# Mutating a nanobody against DnaC

The target is DNA replication protein DnaC from an uncultured Blautia species, possibly a single domain of it.

Target sequence: MVYDTAGHIFAQFEQQKFTREEEADDHVERVLNCDLLILDDLGSEMTTSFVQSALYQIVNTRQMERRSTIISTNLTPGELARRYTPQIASRIEGEYTLLPFAGEDIRKLKKERARGN

The starting design is a 126-residue nanobody: EVQLLESGGGLVQAGDSLRLSCAASGRTFDIILMGWFRQAPGKEREFVAAIILVVDTTYYADSVKGRFTISRDNAKNTVYLQMNSLKPEDTAIYYCAAVPLVPGRIINLYNNYDYWGQGTQVTVSS

The predicted pose of the binder on its target:
Amino acid sequence: MVYDTAGHIFAQFEQQKFTREEEADDHVERVLNCDLLILDDLGSEMTTSFVQSALYQIVNTRQMERRSTIISTNLTPGELARRYTPQIASRIEGEYTLLPFAGEDIRKLKKERARGN
Amino acid sequence: EVQLLESGGGLVQAGDSLRLSCAASGRTFDIILMGWFRQAPGKEREFVAAIILVVDTTYYADSVKGRFTISRDNAKNTVYLQMNSLKPEDTAIYYCAAVPLVPGRIINLYNNYDYWGQGTQVTVSS
């Protein structure tokens, strides 16, 4: 598990590219490969094309490797799309449409018509 | 699958305190995030507070920071919302919500929850 701010994580990705320090390489590897990443306070950092590329790498790599990510952000979906691209915003918001109404109630109604266990 | 049951809502006066509870049952081993949301009549559902269970880190909406406290009972699958210094503007249906650990899942903790309770009414009179 890795729990860190977005700004510090992006700084570590930038440092890896800049200096190739062993410590920065270890941090980047843990961010990409840990079972759970908690990426805190996304949107509080200065946005650059590098930050966009780093976030895309984190989200895409972890999703492809089936590793979970919790994101804390005060940005709206539109702000996410403008700041980090529509593709990243779609990845962050894509799971939201699966919210069940009242927990079991919605699933019970749908399962009554389509239950196939 | 997880069931969430809220309790502790009611009618109180401005300045009063109230404690909401959310009991989780079913397959709760995988739950990593729990939160509280609220919806006032004619308004969109809004985030109130969340706790990431593996690290006990808490998050609050600006409108409730300093007045509300989210916590959990380690011995029970229960999350609480302690609401102090209540205002008429806090009047809403309060919903408990939860997120399981799902491989590859990206979770925005302010709005990306899977399981929801039925809600409990909190009414704050002047």

All structures and binding outcomes here are computed by a prediction model, not measured. Numbering runs sequentially along each chain, without an antibody scheme.

The binder's CDR3 lies along the target strand S68–S72, making backbone hydrogen bonds through V102, R105, I107 and L109. Binder I106 reaches toward the neighbouring helices, while CDR1 and CDR2 cover target M1, Y3, I38, D40 and I70. Each mutant is built from and compared with the best design so far, called the working design.

## 1. Y59L, N111A, Y115A

In CDR2, Y59 hydrogen-bonds to target D40 and rests against it and S72. In CDR3, N111 grazes target E93, and Y115 has no lasting contact.

The mutant seems, by prediction, to bind far less strongly than the working design. The model cannot place it reliably. Leucine lacks tyrosine's hydroxyl and reach, a plausible cause, though the alanines may contribute.

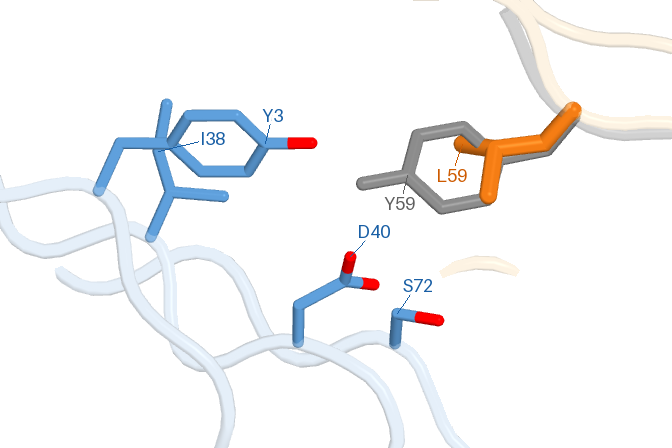
Y59L laid onto the earlier pose near target D40 and S72, with the old side chain gray, the new one orange and target residues blue. Dashes in these pictures mark polar contacts in a single prediction; the description keeps to bonds found in a majority of the models.

## 2. Y59F, Y115E

Y59 keeps its ring but gives up the hydroxyl that bonds to target D40, and the non-contacting Y115 becomes acidic.

This mutant's computed binding is weaker. The binder repositions, F59 leans on target Y3 instead of D40 and S72, and E115 stays off the target. A ring alone appears insufficient beside the carboxylate, although Y115E could act indirectly.

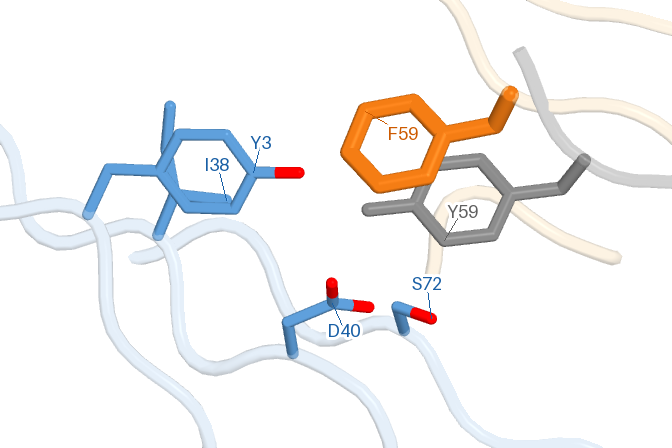
Y59F with target Y3, I38, D40 and S72.

## 3. I106V, Y113M

I106 nestles among target V59, Q63, I71, R91 and I92. Y113 makes no persistent contact.

Following these mutations, the binder is predicted to bind more weakly. V106 no longer reaches target V59 or R91, and M113 remains uninvolved. The shorter side chain probably underfills this largely hydrophobic pocket.

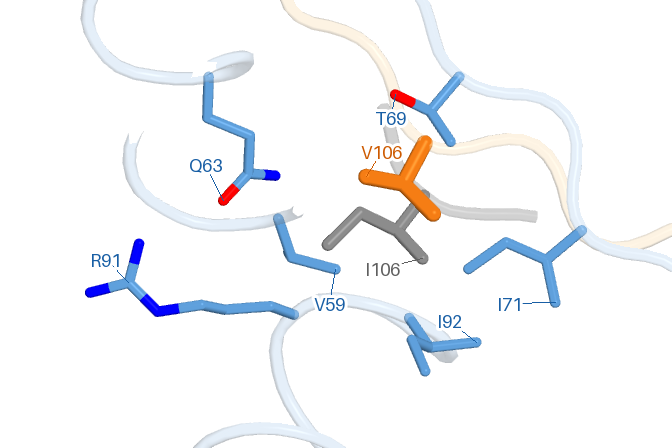
I106V among target V59, Q63, I71, R91 and I92.

## 4. V55I, T57K, V102G

V55 touches target M1, T57 touches target Y3, and V102 bonds through its backbone to target S68.

With these mutations, the complex is expected to form about as readily. I55 extends to target Y3 and I38, K57 adds a hydrogen bond to Y3, and G102 keeps the backbone bond. The extra contacts bring no net gain, and the mutations are set aside.

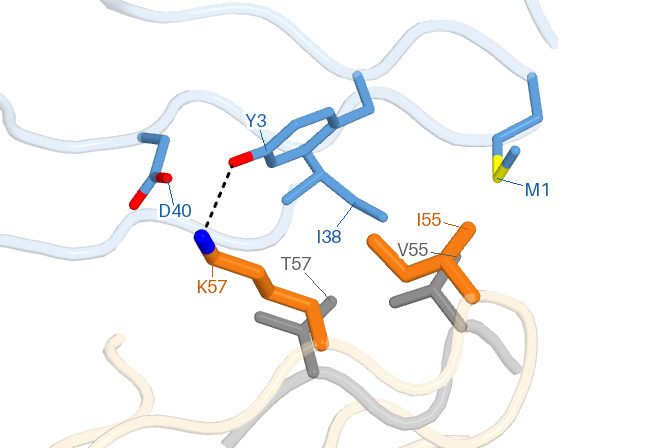
V55I and T57K near target M1, Y3 and I38.

## 5. Y59W, N108Y, Y113I

Y59 bonds to target D40 and N108 to target E93, while Y113 lies outside the interface.

These substitutions sharply reduce predicted affinity, and no dependable binding position emerges. Larger rings replace both hydrogen-bonding side chains, so crowding or lost polar pairing could be responsible.

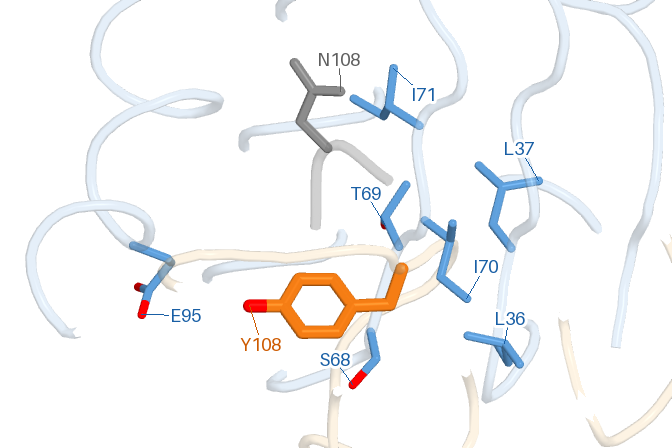
N108Y laid onto the earlier pose, near target T69, I70, I71 and E95.

## 6. I106P, Y110F

I106 fills the pocket by the target's helices, and Y110 lies against target S72 and T73.

The modelled outcome is a large loss, with the binder's placement uncertain. Proline offers less reach into the pocket and constrains the backbone between the strand-pairing R105 and I107. It is the likelier culprit, but Y110F is not tested alone.

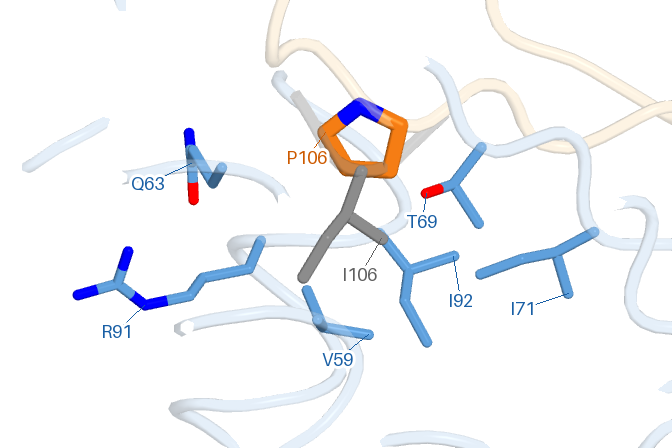
I106P with target V59, Q63, I71, R91 and I92.

## 7. Y59M, N111Y

Y59 is the partner of target D40, and N111 only brushes target E93.

The mutant seems to bind less strongly in the prediction. The binder moves: M59 skims target Y3 and D40, Y111 meets target P77, and binder N108 loses its bond to E93. The new packing apparently cannot offset the missing hydrogen bonds.

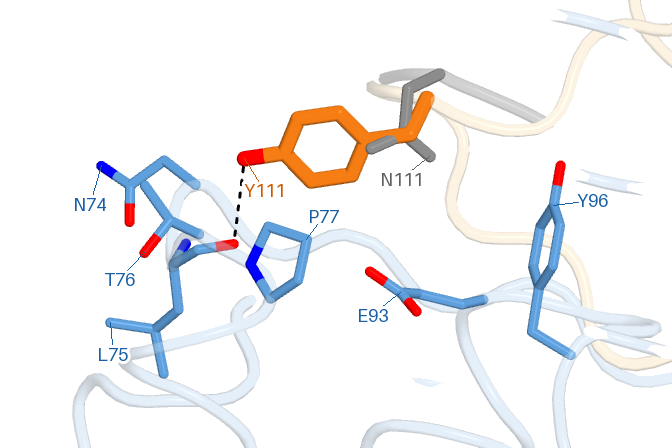
N111Y near target N74, P77 and E93.

## 8. P103N, L109Q

P103 rests on target R66. L109 covers target I70, I71 and S72 and pairs with the I71 backbone.

Here, computed binding is much weaker, and the model settles on no credible arrangement. Losing proline may loosen the loop, while glutamine puts a polar amide against hydrophobic surface.

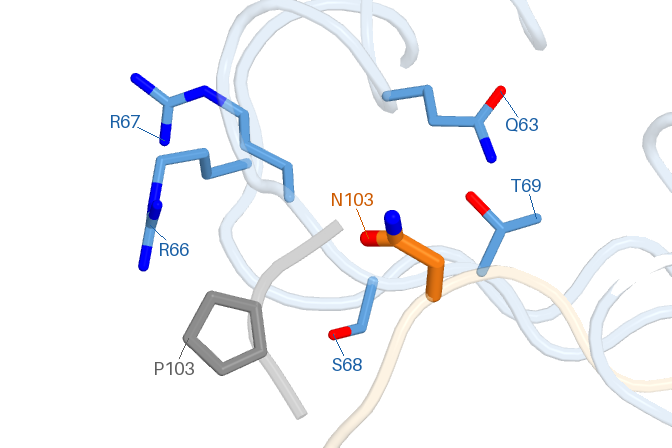
P103N laid onto the earlier pose, near target R66, R67 and S68.

## 9. V54I, L109V

V54 has only glancing contact with target M1 and L36. L109 spans target I70 to S72.

Following these mutations, the binder is predicted to bind more strongly. In an adjusted pose, I54 sits against target M1, V109 retains the I71 backbone bond and S72 contact, and binder G104 gains a bond to target S68. Isoleucine's reach or valine's preference for strands could explain the gain. This becomes the working design.

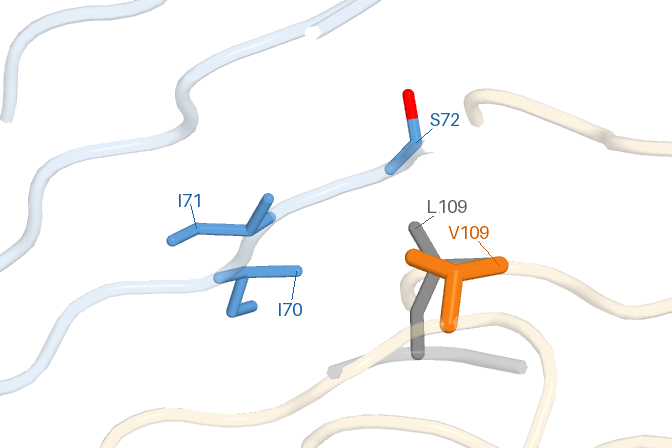
L109V beside target I70, I71 and S72.

## 10. P103W, N111Y

P103 contacts target R66, and N111 now hydrogen-bonds to target E93.

With this pair, the complex is expected to form less readily. W103 only grazes target R66 and S68, while Y111 trades the hydrogen bond for packing against target I92 and E93. Bulk seems a poor substitute for a compact turn and a polar partner.

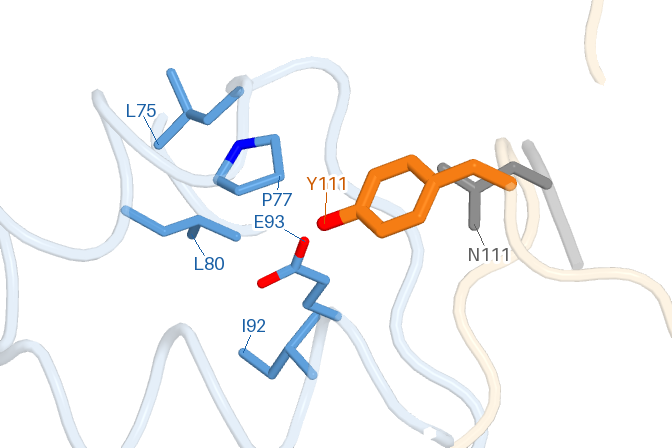
N111Y near target P77, I92 and E93.

## 11. V102T, I107L

V102's backbone bonds to target S68. I107 pairs with the target backbone at T69 and I71 and touches I70.

The substitutions are roughly neutral for predicted affinity and are not kept. Both new residues preserve these contacts, probably because main-chain bonds tolerate modest side-chain changes.

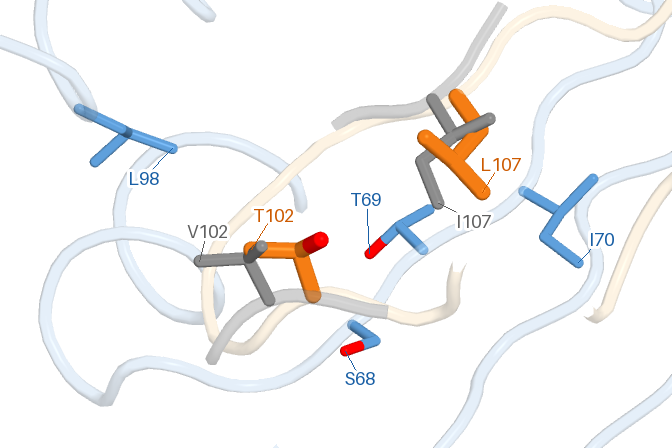
I107L and V102T along target S68, T69 and I70.

## 12. L33V, N112D

L33, in CDR1, has no stable target contact. N112 lies against target E93 and bonds to its backbone.

The computed outcome is an improvement. V33 just reaches target I70, and D112 leaves the interface. Binder L101 now meets target S68, and N108 touches target I71 and bonds to the T73 backbone, though I106 loses target R91. The mutated residues' own contacts do not explain the gain; CDR3 may simply seat better. Both mutations join the working design.

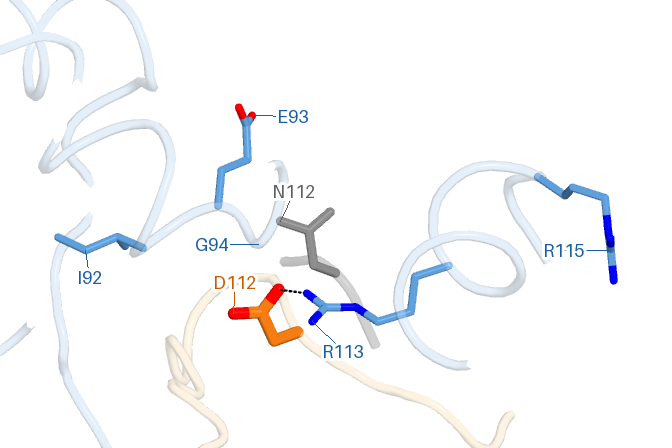
N112D near target I92, E93 and G94.

## 13. Y59P, R105K, V109T

Y59 bonds to target D40, while R105 and V109 pair with the target backbone at T69 and I71.

This mutant seems, by prediction, to bind far less strongly. K105 and T109 keep their pairing, and T109 adds hydrogen bonds to the target backbone at I71 and T73. However, P59 merely brushes target S72, and binder N108 loses I71 and T73. Giving up D40 is a likely cost.

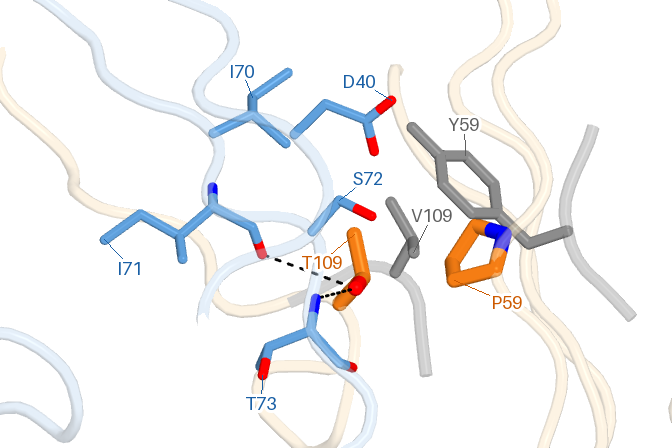
V109T and Y59P with target D40, I71, S72 and T73.

## 14. Y59P, V109L

Y59 again starts bonded to target D40. V109, which touches target S72 and pairs with I71, reverts to leucine.

Modelled binding is much weaker for this mutant. L109 regains target I70, but P59 has no lasting contact, and binder N108 turns from target T73 back to E93. Y59P, shared with mutant 13, is the leading suspect: proline cannot bond to D40 and may distort the binder's strand.

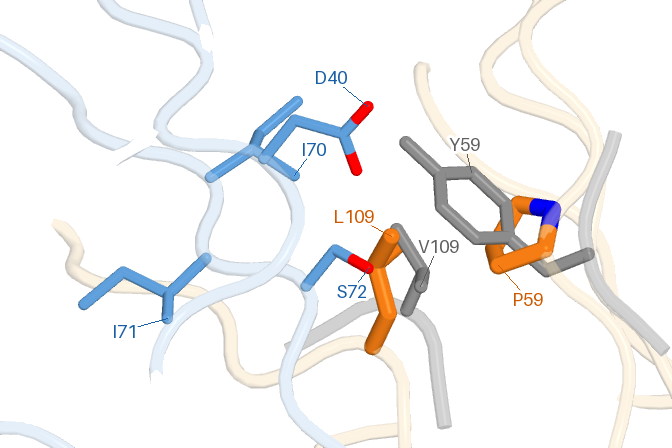
V109L and Y59P with target D40, I70, I71 and S72.

## 15. N108L, D112N

N108 touches target I71 and bonds to the T73 backbone. D112, off the interface, reverts to asparagine.

Following these mutations, predicted binding is weaker. L108 contacts target I71, I92 and E93, and N112 meets target Y96, but binder L101 and Y110 let go of target S68 and S72. Leucine cannot supply the amide's hydrogen bond, which may matter, as may the reversion.

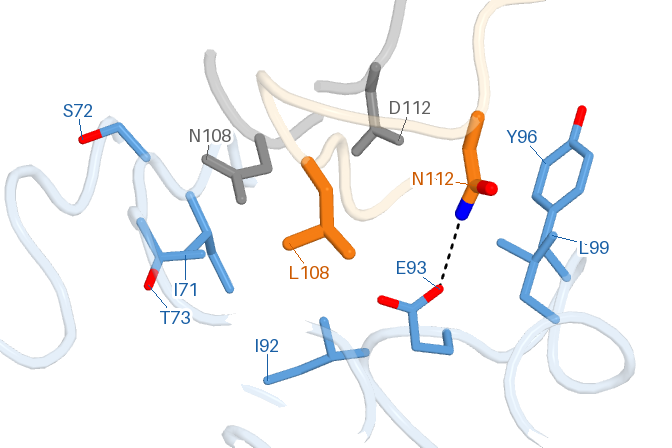
N108L and D112N near target I71, T73, E93 and Y96.

## 16. I32P, P100A, V102G

I32 touches target I70, P100 has no regular contact, and V102 bonds through its backbone to target S68.

With these mutations, the complex is expected to form more readily. P32 and G102 keep the old contacts, and A100 stays clear. Binder V33 and L101 now settle against target I70, and G104 gains a backbone bond to target Q63. A more pliable CDR3 may fit more closely, though V102G also appeared in the neutral mutant 4. All three carry forward.

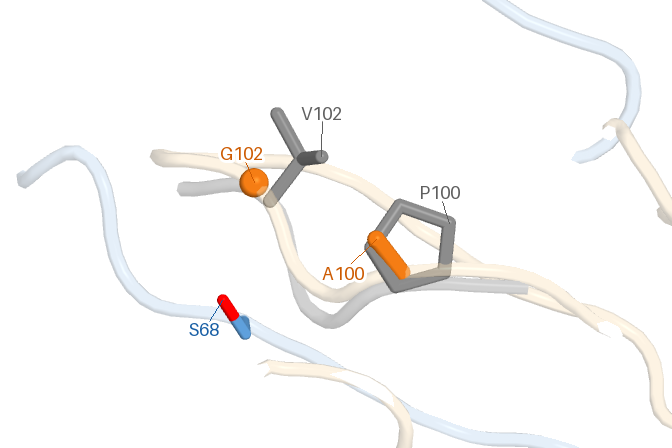
V102G and P100A near target S68, with the old binder laid onto the new pose.

## 17. R105Y, I107F

R105 pairs with the target backbone at T69, and I107 at T69 and I71.

These substitutions greatly reduce predicted affinity. The pairing survives and Y105 reaches target R107 and K110, but the binder is displaced. Its V33, G104 and N108 lose contacts with target I70, R67 and I71, respectively. The aromatic rings may be too bulky here, whereas leucine at 107 was tolerated.

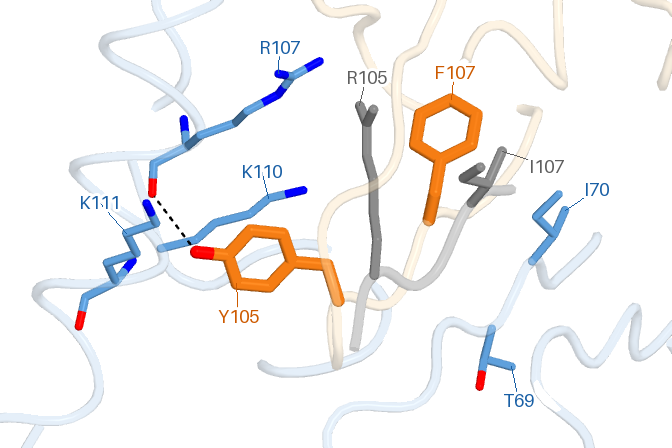
R105Y and I107F with target T69, I70, R107 and K110.

## The final design

Mutant 16 is the best overall, carrying I32P, L33V, V54I, P100A, V102G, L109V and N112D. It is predicted to bind far better than the start, with a confidently modelled interface.

Final sequence: EVQLLESGGGLVQAGDSLRLSCAASGRTFDIPVMGWFRQAPGKEREFVAAIILIVDTTYYADSVKGRFTISRDNAKNTVYLQMNSLKPEDTAIYYCAAVALGPGRIINVYNDYDYWGQGTQVTVSS

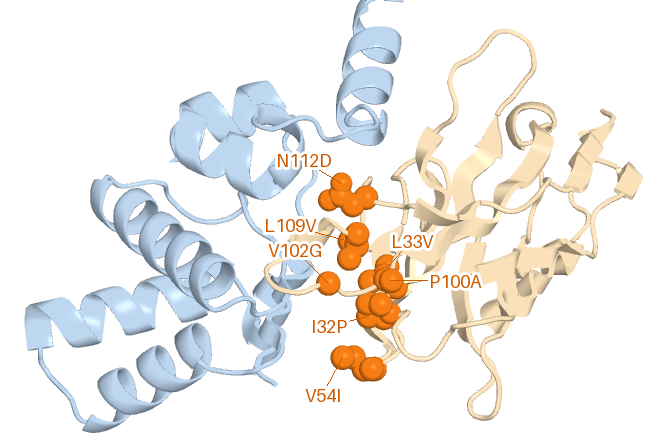
The final complex, with the target pale blue, the binder pale orange and side chains that differ from the start as orange spheres.

## What this target wants

The predictions favor a CDR3 that follows the target's S68–S72 strand, with backbone bonds from binder positions 102, 105, 107 and 109. They favor isoleucine at 106 for the pocket of target V59, Q63, I71 and I92, aliphatic residues at 107 and 109, and asparagine at 108 for the target T73 backbone. Glycine at 102 and proline at 103 suit the turn.

Beside the strand, they favor tyrosine at binder 59 for target D40; every mutant replacing it fares worse. Nonpolar residues at binder 32, 33, 52, 54, 55 and 101 cover target M1, Y3, I38 and I70.

The predictions disfavor shortening binder 106, glutamine at 109, and new aromatic bulk at 103, 105, 107, 108 or 111. Since mutations always come in groups, these single-position preferences remain inferences.